# Reading a Nanobody Interface, One Mutation at a Time

## The starting complex

The target is a DUF1877 family protein from bacteria, and the binder is a nanobody. The structures are computed, and so is every effect on binding: these are a prediction model's presumably reasonable guesses, not measurements.

Target sequence: MKILLDLDKMWDALHFVLTGVGSSEPIKNNPLSEAVVGLVPIEDVEEYLAYTEKSRVKDIVLALEHFDIEKAMENFSMEECQKADLYPDIWDYEEEADEIKEELMDCFQNLKDFYKKIVEANGNVLVTIC

Starting binder sequence: EVQLVESGGGLVQAGESLRLSCAASGSLATFHTVGWYRQPPGKQREGVAAIDRDGEIYYAESVKGRFAISKANAKNTVYLQMNSLRPEDTAVYYCKVRSFPAKYWGQGTQVTVSS

Residues are numbered sequentially along each chain, so nanobody numbers may differ from standard antibody schemes.

In the starting model, all three CDRs touch the target. In CDR1, binder H32 and T33 lie against target Y87, and T33 also hydrogen-bonds to D89. In CDR2, binder D52, D54 and E56 form salt bridges with target K9, while Y58 packs against I90 and Y93. In CDR3, binder K96, R98 and K103 pair with acidic target residues, D85 above all, and F100 sits among W11, S23, S24, Y48 and I129. The framework helps too: the backbones of G47 and A49 hydrogen-bond to target D92 and Y93, and K64 pairs with E95.

Each mutant below is compared with the parent sequence, meaning the best design so far.

## CDR2: the aromatic contact at position 58

Problem: The parent sequence is the starting design. Its Y58 packs on target I90 and Y93. Will Y58→N, which puts a smaller, polar side chain there, let the binder engage the target more strongly?

Solution: Yes, more strongly, by prediction. N58 makes only faint contact with P88, D89, I90 and Y93, but the whole pose shifts. Binder Y37 now hydrogen-bonds to D89 and D52 to Y87, while T33 loses its contacts. Perhaps the smaller side chain permits this rearrangement. Y58→N joins the parent sequence.

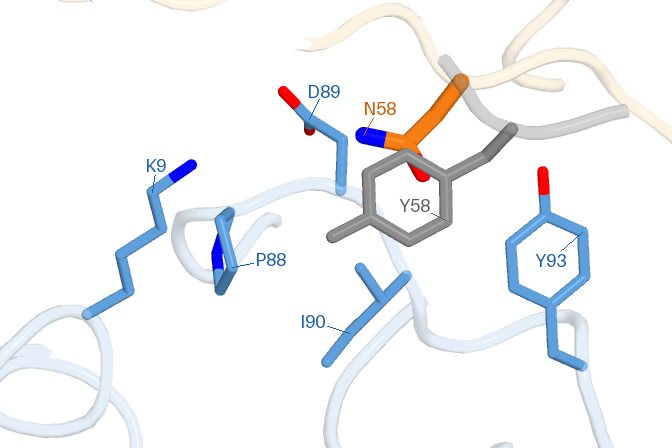
Close-up of Y58→N, with the old side chain in gray, the new one in orange and target residues K9, P88, D89, I90 and Y93 in blue. The close-ups each come from a single predicted structure, whose polar contacts are dashed; some don't hold up in repeat predictions, and the text doesn't count them.

## CDR3: the hydrophobic contact at position 100

Problem: In the parent sequence, F100 packs on target W11, S23, Y48 and I129. Should I expect F100→T to boost binding?

Solution: No, expect a decline in predicted binding. T100 still touches W11 and I129 and hydrogen-bonds to the backbone of I129, but S23 and Y48 drop away. The pose moves, and D54 loses its salt bridge with K9. A small, polar side chain probably offers too little hydrophobic surface here. The parent sequence stays.

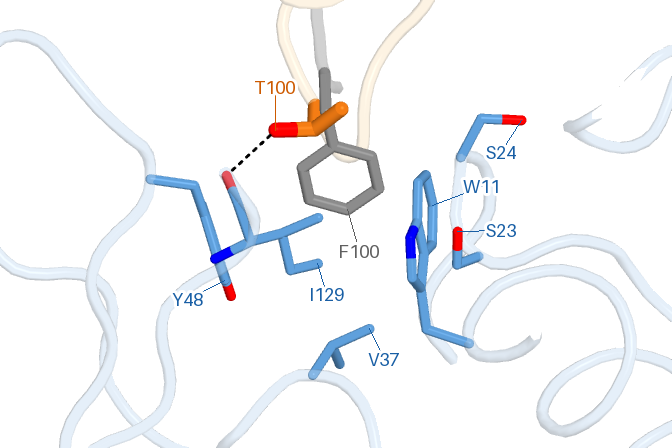
Close-up of F100→T, with target residues including W11, S23, Y48 and I129.

Problem: The same F100, with the same contacts, now becomes a branched aliphatic residue. Predict the direction in which F100→I shifts affinity for the target.

Solution: Downward; affinity likely drops, and by a large margin. The model finds no dependable placement for the mutant, so there are no new contacts to read. Threonine and isoleucine both lack phenylalanine's ring, which may matter in this pose, but that doesn't explain why isoleucine fares worse. The parent sequence is unchanged.

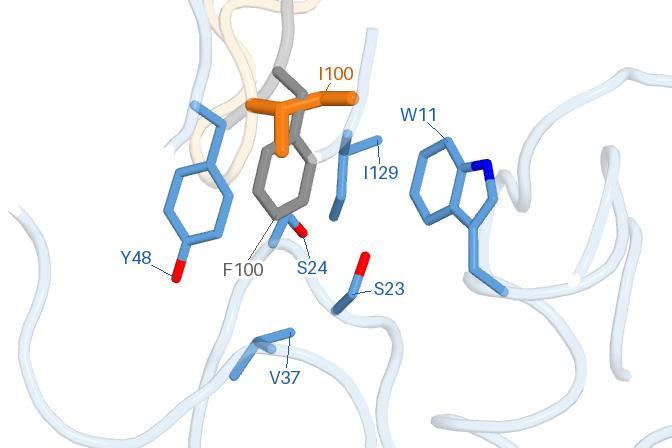
Close-up of F100→I, with target residues including W11, S23, Y48 and I129.

## CDR2 and CDR3 in combination

Problem: In the parent sequence, E56 forms a salt bridge with target K9, N58 has only faint contacts, and F100 packs on W11, S23, Y48 and I129. Explain how E56→K/N58→Y/F100→I changes binding to the target.

Solution: It boosts predicted binding, and greatly. The pose shifts again. K56 now forms salt bridges with target E96 and E99, Y58 packs on I90, Y93 and E96, and I100 packs on W11 and Y87. T33 gains a hydrogen bond to the backbone of P88. Swapping a negative for a positive charge plausibly suits the acidic E96 and E99, but the mutations arrive together and none can claim the credit. F100→I does badly alone, so its effect depends on its surroundings. All three mutations enter the parent sequence, which has tyrosine at 58 once more.

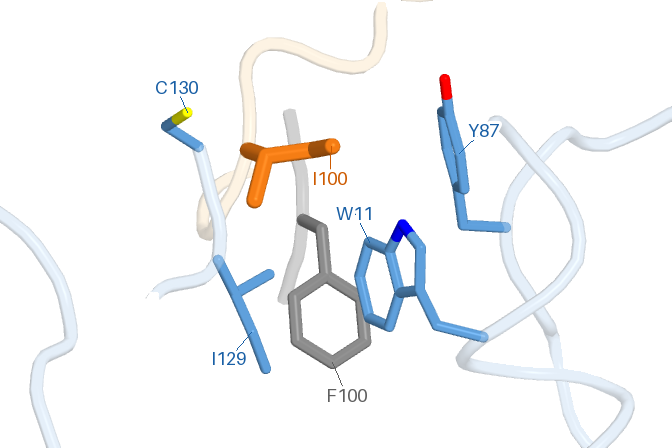
Close-up of F100→I, the old binder laid onto the new pose, with target residues W11, Y87, I129 and C130.

## CDR1 and CDR2: polar and charged contacts

Problem: In the parent sequence, T33 hydrogen-bonds to the backbone of target P88, R53 does the same to C130, and K56 pairs with E96 and E99. Tell me what T33→V/R53→N/K56→H does to affinity for the target.

Solution: Lowers it, sharply, according to the model. V33 keeps its packing on P88 and D89 and adds Y87, but its hydrogen bond is gone. N53 only grazes Y87, and H56 has no lasting contact. D54 also loses its salt bridge with K9. The likely problem is the combined loss of polar and charged contacts, with no way to divide the blame. The parent sequence stands.

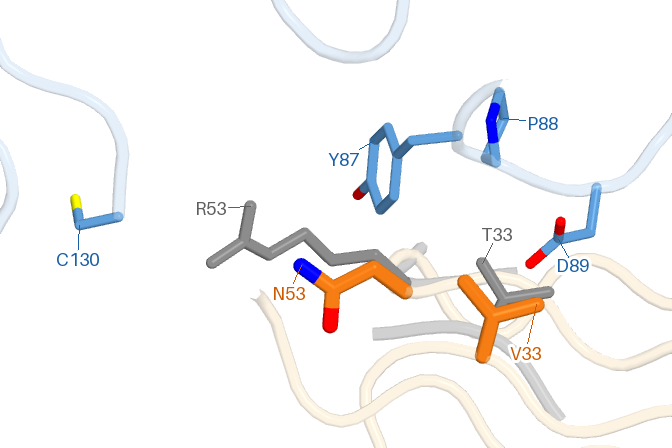
Close-up of T33→V and R53→N, with target residues Y87, P88, D89 and C130.

## CDR2 and CDR3: charges around the hydrophobic contact

Problem: In the parent sequence, D52 forms a salt bridge with target K9. R98 pairs with D85 and D89, hydrogen-bonds to the backbone of D85 and packs on Y87. I100 packs on W11 and Y87. Comment on whether D52→E/R98→V/I100→F favours or disfavours binding to the target.

Solution: It strongly disfavours predicted binding. No trustworthy pose emerges, so none of the three new residues has contacts to report. Valine can't carry R98's positive charge to the two aspartates, which is a plausible cause, though the other two mutations may contribute. The parent sequence remains.

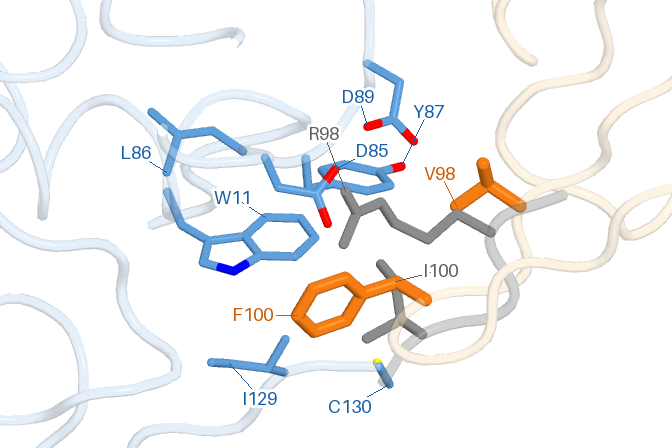
Close-up of R98→V and I100→F, with target residues including W11, D85, Y87, D89 and I129.

## CDR2: positions 56 and 58

Problem: K56 in the parent sequence forms salt bridges with target E96 and E99. Will K56→L let the binder engage the target more strongly?

Solution: No, less strongly, the model predicts. L56 merely brushes K9, and both salt bridges vanish. T33 trades its hydrogen bond to the backbone of P88 for one to D89. An uncharged side chain can't pair with the two glutamates, which probably accounts for the loss. The parent sequence keeps K56.

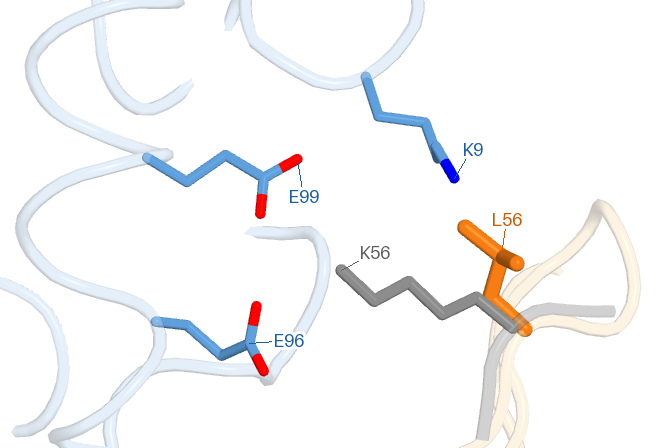
Close-up of K56→L, with target residues K9, E96 and E99.

Problem: Y58 in the parent sequence packs on target I90, Y93 and E96. Should I expect Y58→M to boost binding?

Solution: No, expect a decline, and a large one, in predicted binding. M58 still packs on I90 and Y93 but no longer reaches E96. Methionine is hydrophobic but not aromatic, so the ring itself may matter in this pose. Y58 stays in the parent sequence.

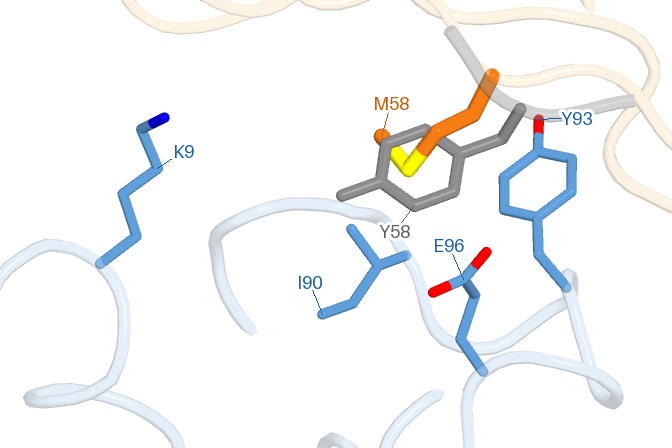
Close-up of Y58→M, with target residues K9, I90, Y93 and E96.

## CDR2 with the CDR3 edge

Problem: In the parent sequence, K56 pairs with target E96 and E99, Y58 packs on I90, Y93 and E96, and K103 both packs on D85 and forms a salt bridge with it. Predict the direction in which K56→S/Y58→L/K103→I shifts affinity for the target.

Solution: Downward; affinity likely drops a long way. S56 hydrogen-bonds to K9, L58 touches the same three residues as tyrosine did, and I103 still packs on D85. What disappears is the salt bridges at 56 and 103, along with R53's hydrogen bond to the backbone of C130. Lost charge pairing is a reasonable inference, but the shares of the three mutations can't be separated. The parent sequence holds.

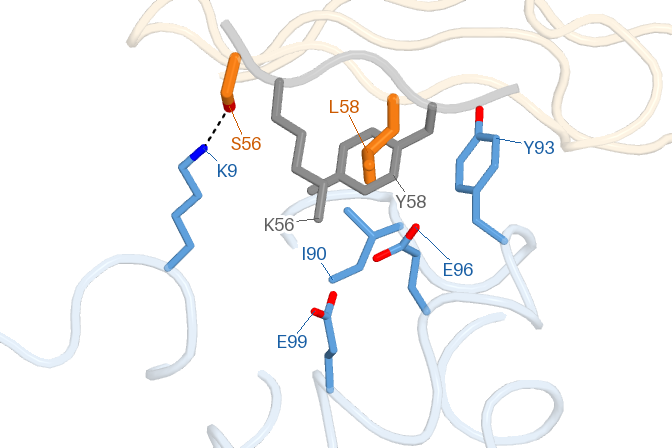
Close-up of Y58→L and K56→S, with target residues K9, I90, Y93, E96 and E99.

## CDR2: position 58 again

Problem: Y58 in the parent sequence packs on target I90, Y93 and E96. Explain how Y58→H changes binding to the target.

Solution: It erodes predicted binding. H58 keeps all three packing contacts and even adds a hydrogen bond to E96. Meanwhile, K56 loses its salt bridge with E96, and this lost charge pair may outweigh the gain. The parent sequence is unchanged.

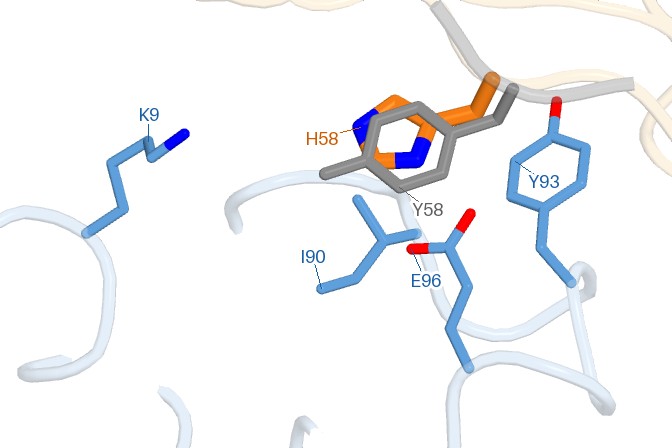
Close-up of Y58→H, with target residues K9, I90, Y93 and E96.

## CDR3: position 99

Problem: S99 in the parent sequence lies between R98 and I100 but has no lasting contact with the target. Tell me what S99→G does to affinity for the target.

Solution: Raises it, by prediction. G99 itself only skims Y87. Nearby, H32 gains a hydrogen bond to Y87 and I100 packs on C130, while T33 and D52 each lose a packing contact. Glycine's small size may let its neighbours settle better, though the contacts explain the gain only in part. S99→G joins the parent sequence.

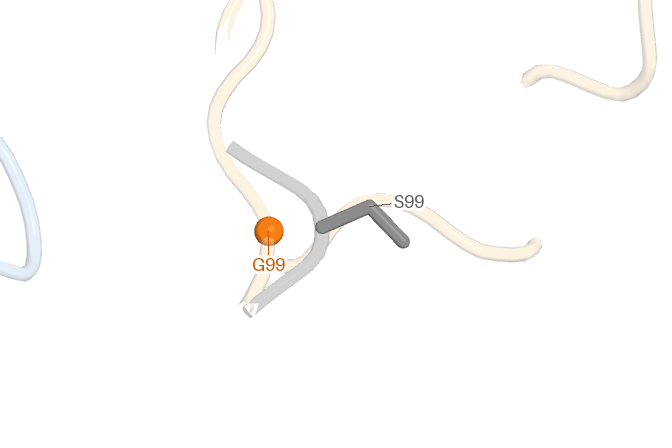
Close-up of S99→G, where no target residue is close enough to be drawn.

## CDR3: the basic residues, with CDR1 and CDR2 partners

Problem: In the parent sequence, Y59 lightly touches target Y93 and E95. K96 forms salt bridges with D85 and D89, and so does R98, which also hydrogen-bonds to the backbone of D85 and packs on Y87. Comment on whether Y59→Q/K96→G/R98→L favours or disfavours binding to the target.

Solution: It strongly disfavours predicted binding. The model can't place this mutant with any confidence, so no new contacts can be described. Two positive charges facing aspartates are removed at once, a likely cause, but this mutant can't say which mutation matters most. The parent sequence stays.

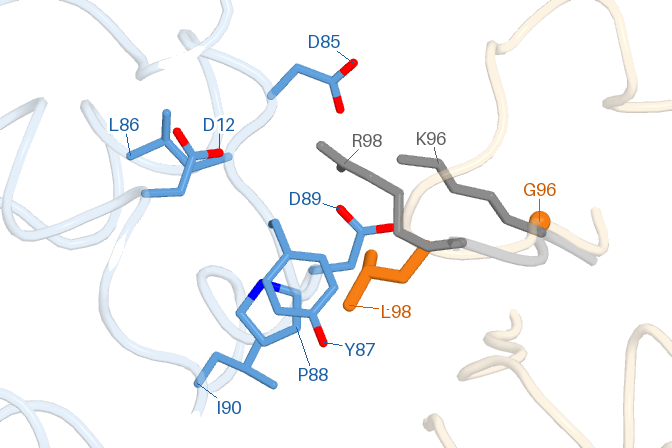
Close-up of R98→L and K96→G, the variant laid onto the earlier design's pose, with target residues including D85, Y87 and D89.

Problem: Now R98, with those same contacts to target D85, Y87 and D89, changes alone. Will R98→L let the binder engage the target more strongly?

Solution: No, far less strongly, the model predicts. Again no reliable pose appears. Leucine is hydrophobic but uncharged, so the likely loss is the pairing with D85 and D89. This one mutation is enough for a large predicted drop, whatever Y59→Q and K96→G add to the previous mutant. R98 stays in the parent sequence.

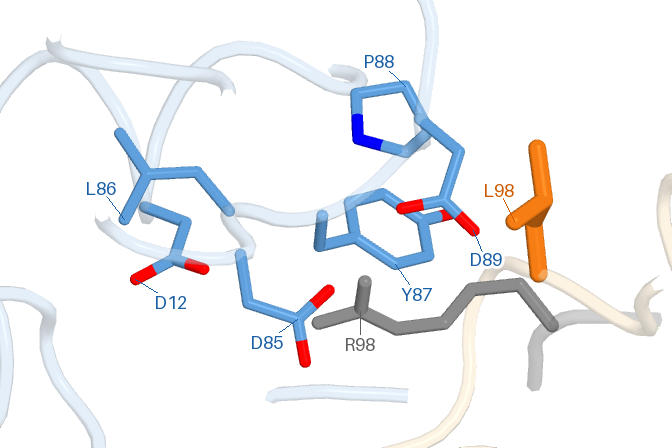
Close-up of R98→L, the variant laid onto the earlier design's pose, with target residues including D85, Y87 and D89.

Problem: In the parent sequence, T33 hydrogen-bonds to the backbone of target P88, A50 packs on Y93, and R98 makes its contacts with D85, Y87 and D89. Should I expect T33→Y/A50→V/R98→K to boost binding?

Solution: No, expect a steep decline in predicted binding. The binder has no convincing placement here either. Lysine keeps the positive charge at 98, so charge loss is not the explanation. The bulkier residues at 33 and 50 may crowd the interface, but nothing isolates them. The parent sequence is retained.

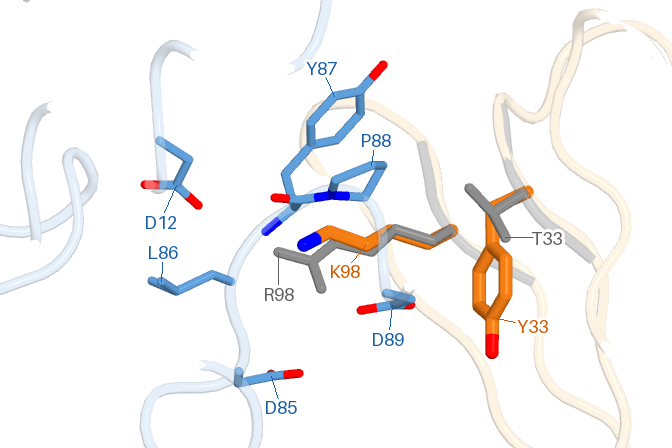
Close-up of R98→K and T33→Y, the variant laid onto the earlier design's pose, with target residues including D85, Y87, P88 and D89.

## CDR2: position 58 beside the acidic patch

Problem: Y58 in the parent sequence packs on target I90, Y93 and E96. Predict the direction in which Y58→K shifts affinity for the target.

Solution: Downward; affinity likely drops substantially. The model offers no firm pose. A positive charge might seem welcome near E96, but lysine has no aromatic ring to pack on I90 and Y93, which is the probable weakness. Y58 remains.

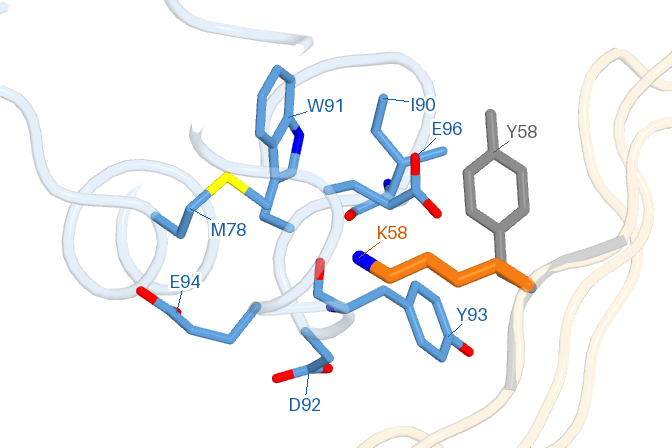
Close-up of Y58→K, the variant laid onto the earlier design's pose, with target residues including I90, Y93 and E96.

## The final complex and what this target wants

The best design overall is the S99→G mutant. It differs from the starting design by E56→K, S99→G and F100→I, and is predicted to bind far better.

Final binder sequence: EVQLVESGGGLVQAGESLRLSCAASGSLATFHTVGWYRQPPGKQREGVAAIDRDGKIYYAESVKGRFAISKANAKNTVYLQMNSLRPEDTAVYYCKVRGIPAKYWGQGTQVTVSS

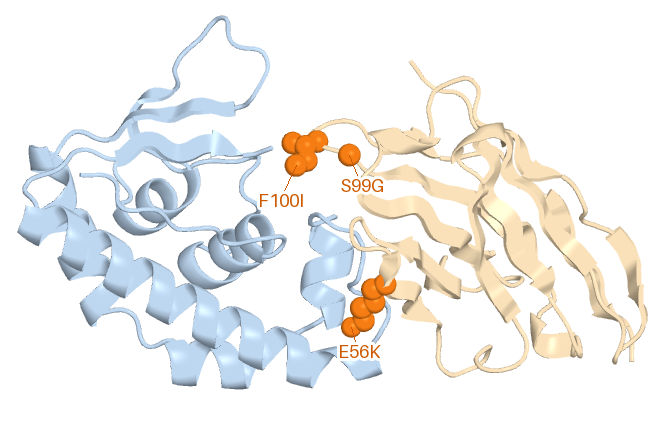
The whole final complex, with the target in pale blue, the binder in pale orange and the side chains that differ from the start as orange spheres.

The predictions favor matching the target's acidic surface with basic side chains. Arginine at 98, facing target D85 and D89, has the clearest support: leucine alone is predicted to ruin binding. Lysine at 56 suits E96 and E99, and losing its charge costs predicted affinity. Lysines at 96 and 103 look useful for the same reason, but they change only in company. On the other side, aspartates at 52 and 54 answer the target's K9.

Position 58 favors tyrosine in the final pose, against I90, Y93 and E96; methionine, histidine and lysine all do worse there. Asparagine helps in the starting pose but is not tested in the final one. Position 100 seems to need a hydrophobic side chain near W11, yet the best choice depends on the pose: isoleucine fails in the earlier one and sits well in the final one. Glycine at 99 is favored, for reasons only partly visible. Threonine at 33 and arginine at 53 supply hydrogen bonds to the target's backbone and seem worth keeping, though neither is tested alone.

What to avoid, then, is stripping charge from the basic positions, replacing Y58 once the final pose is in place, and assuming that a mutation judged in one pose will behave the same way in another.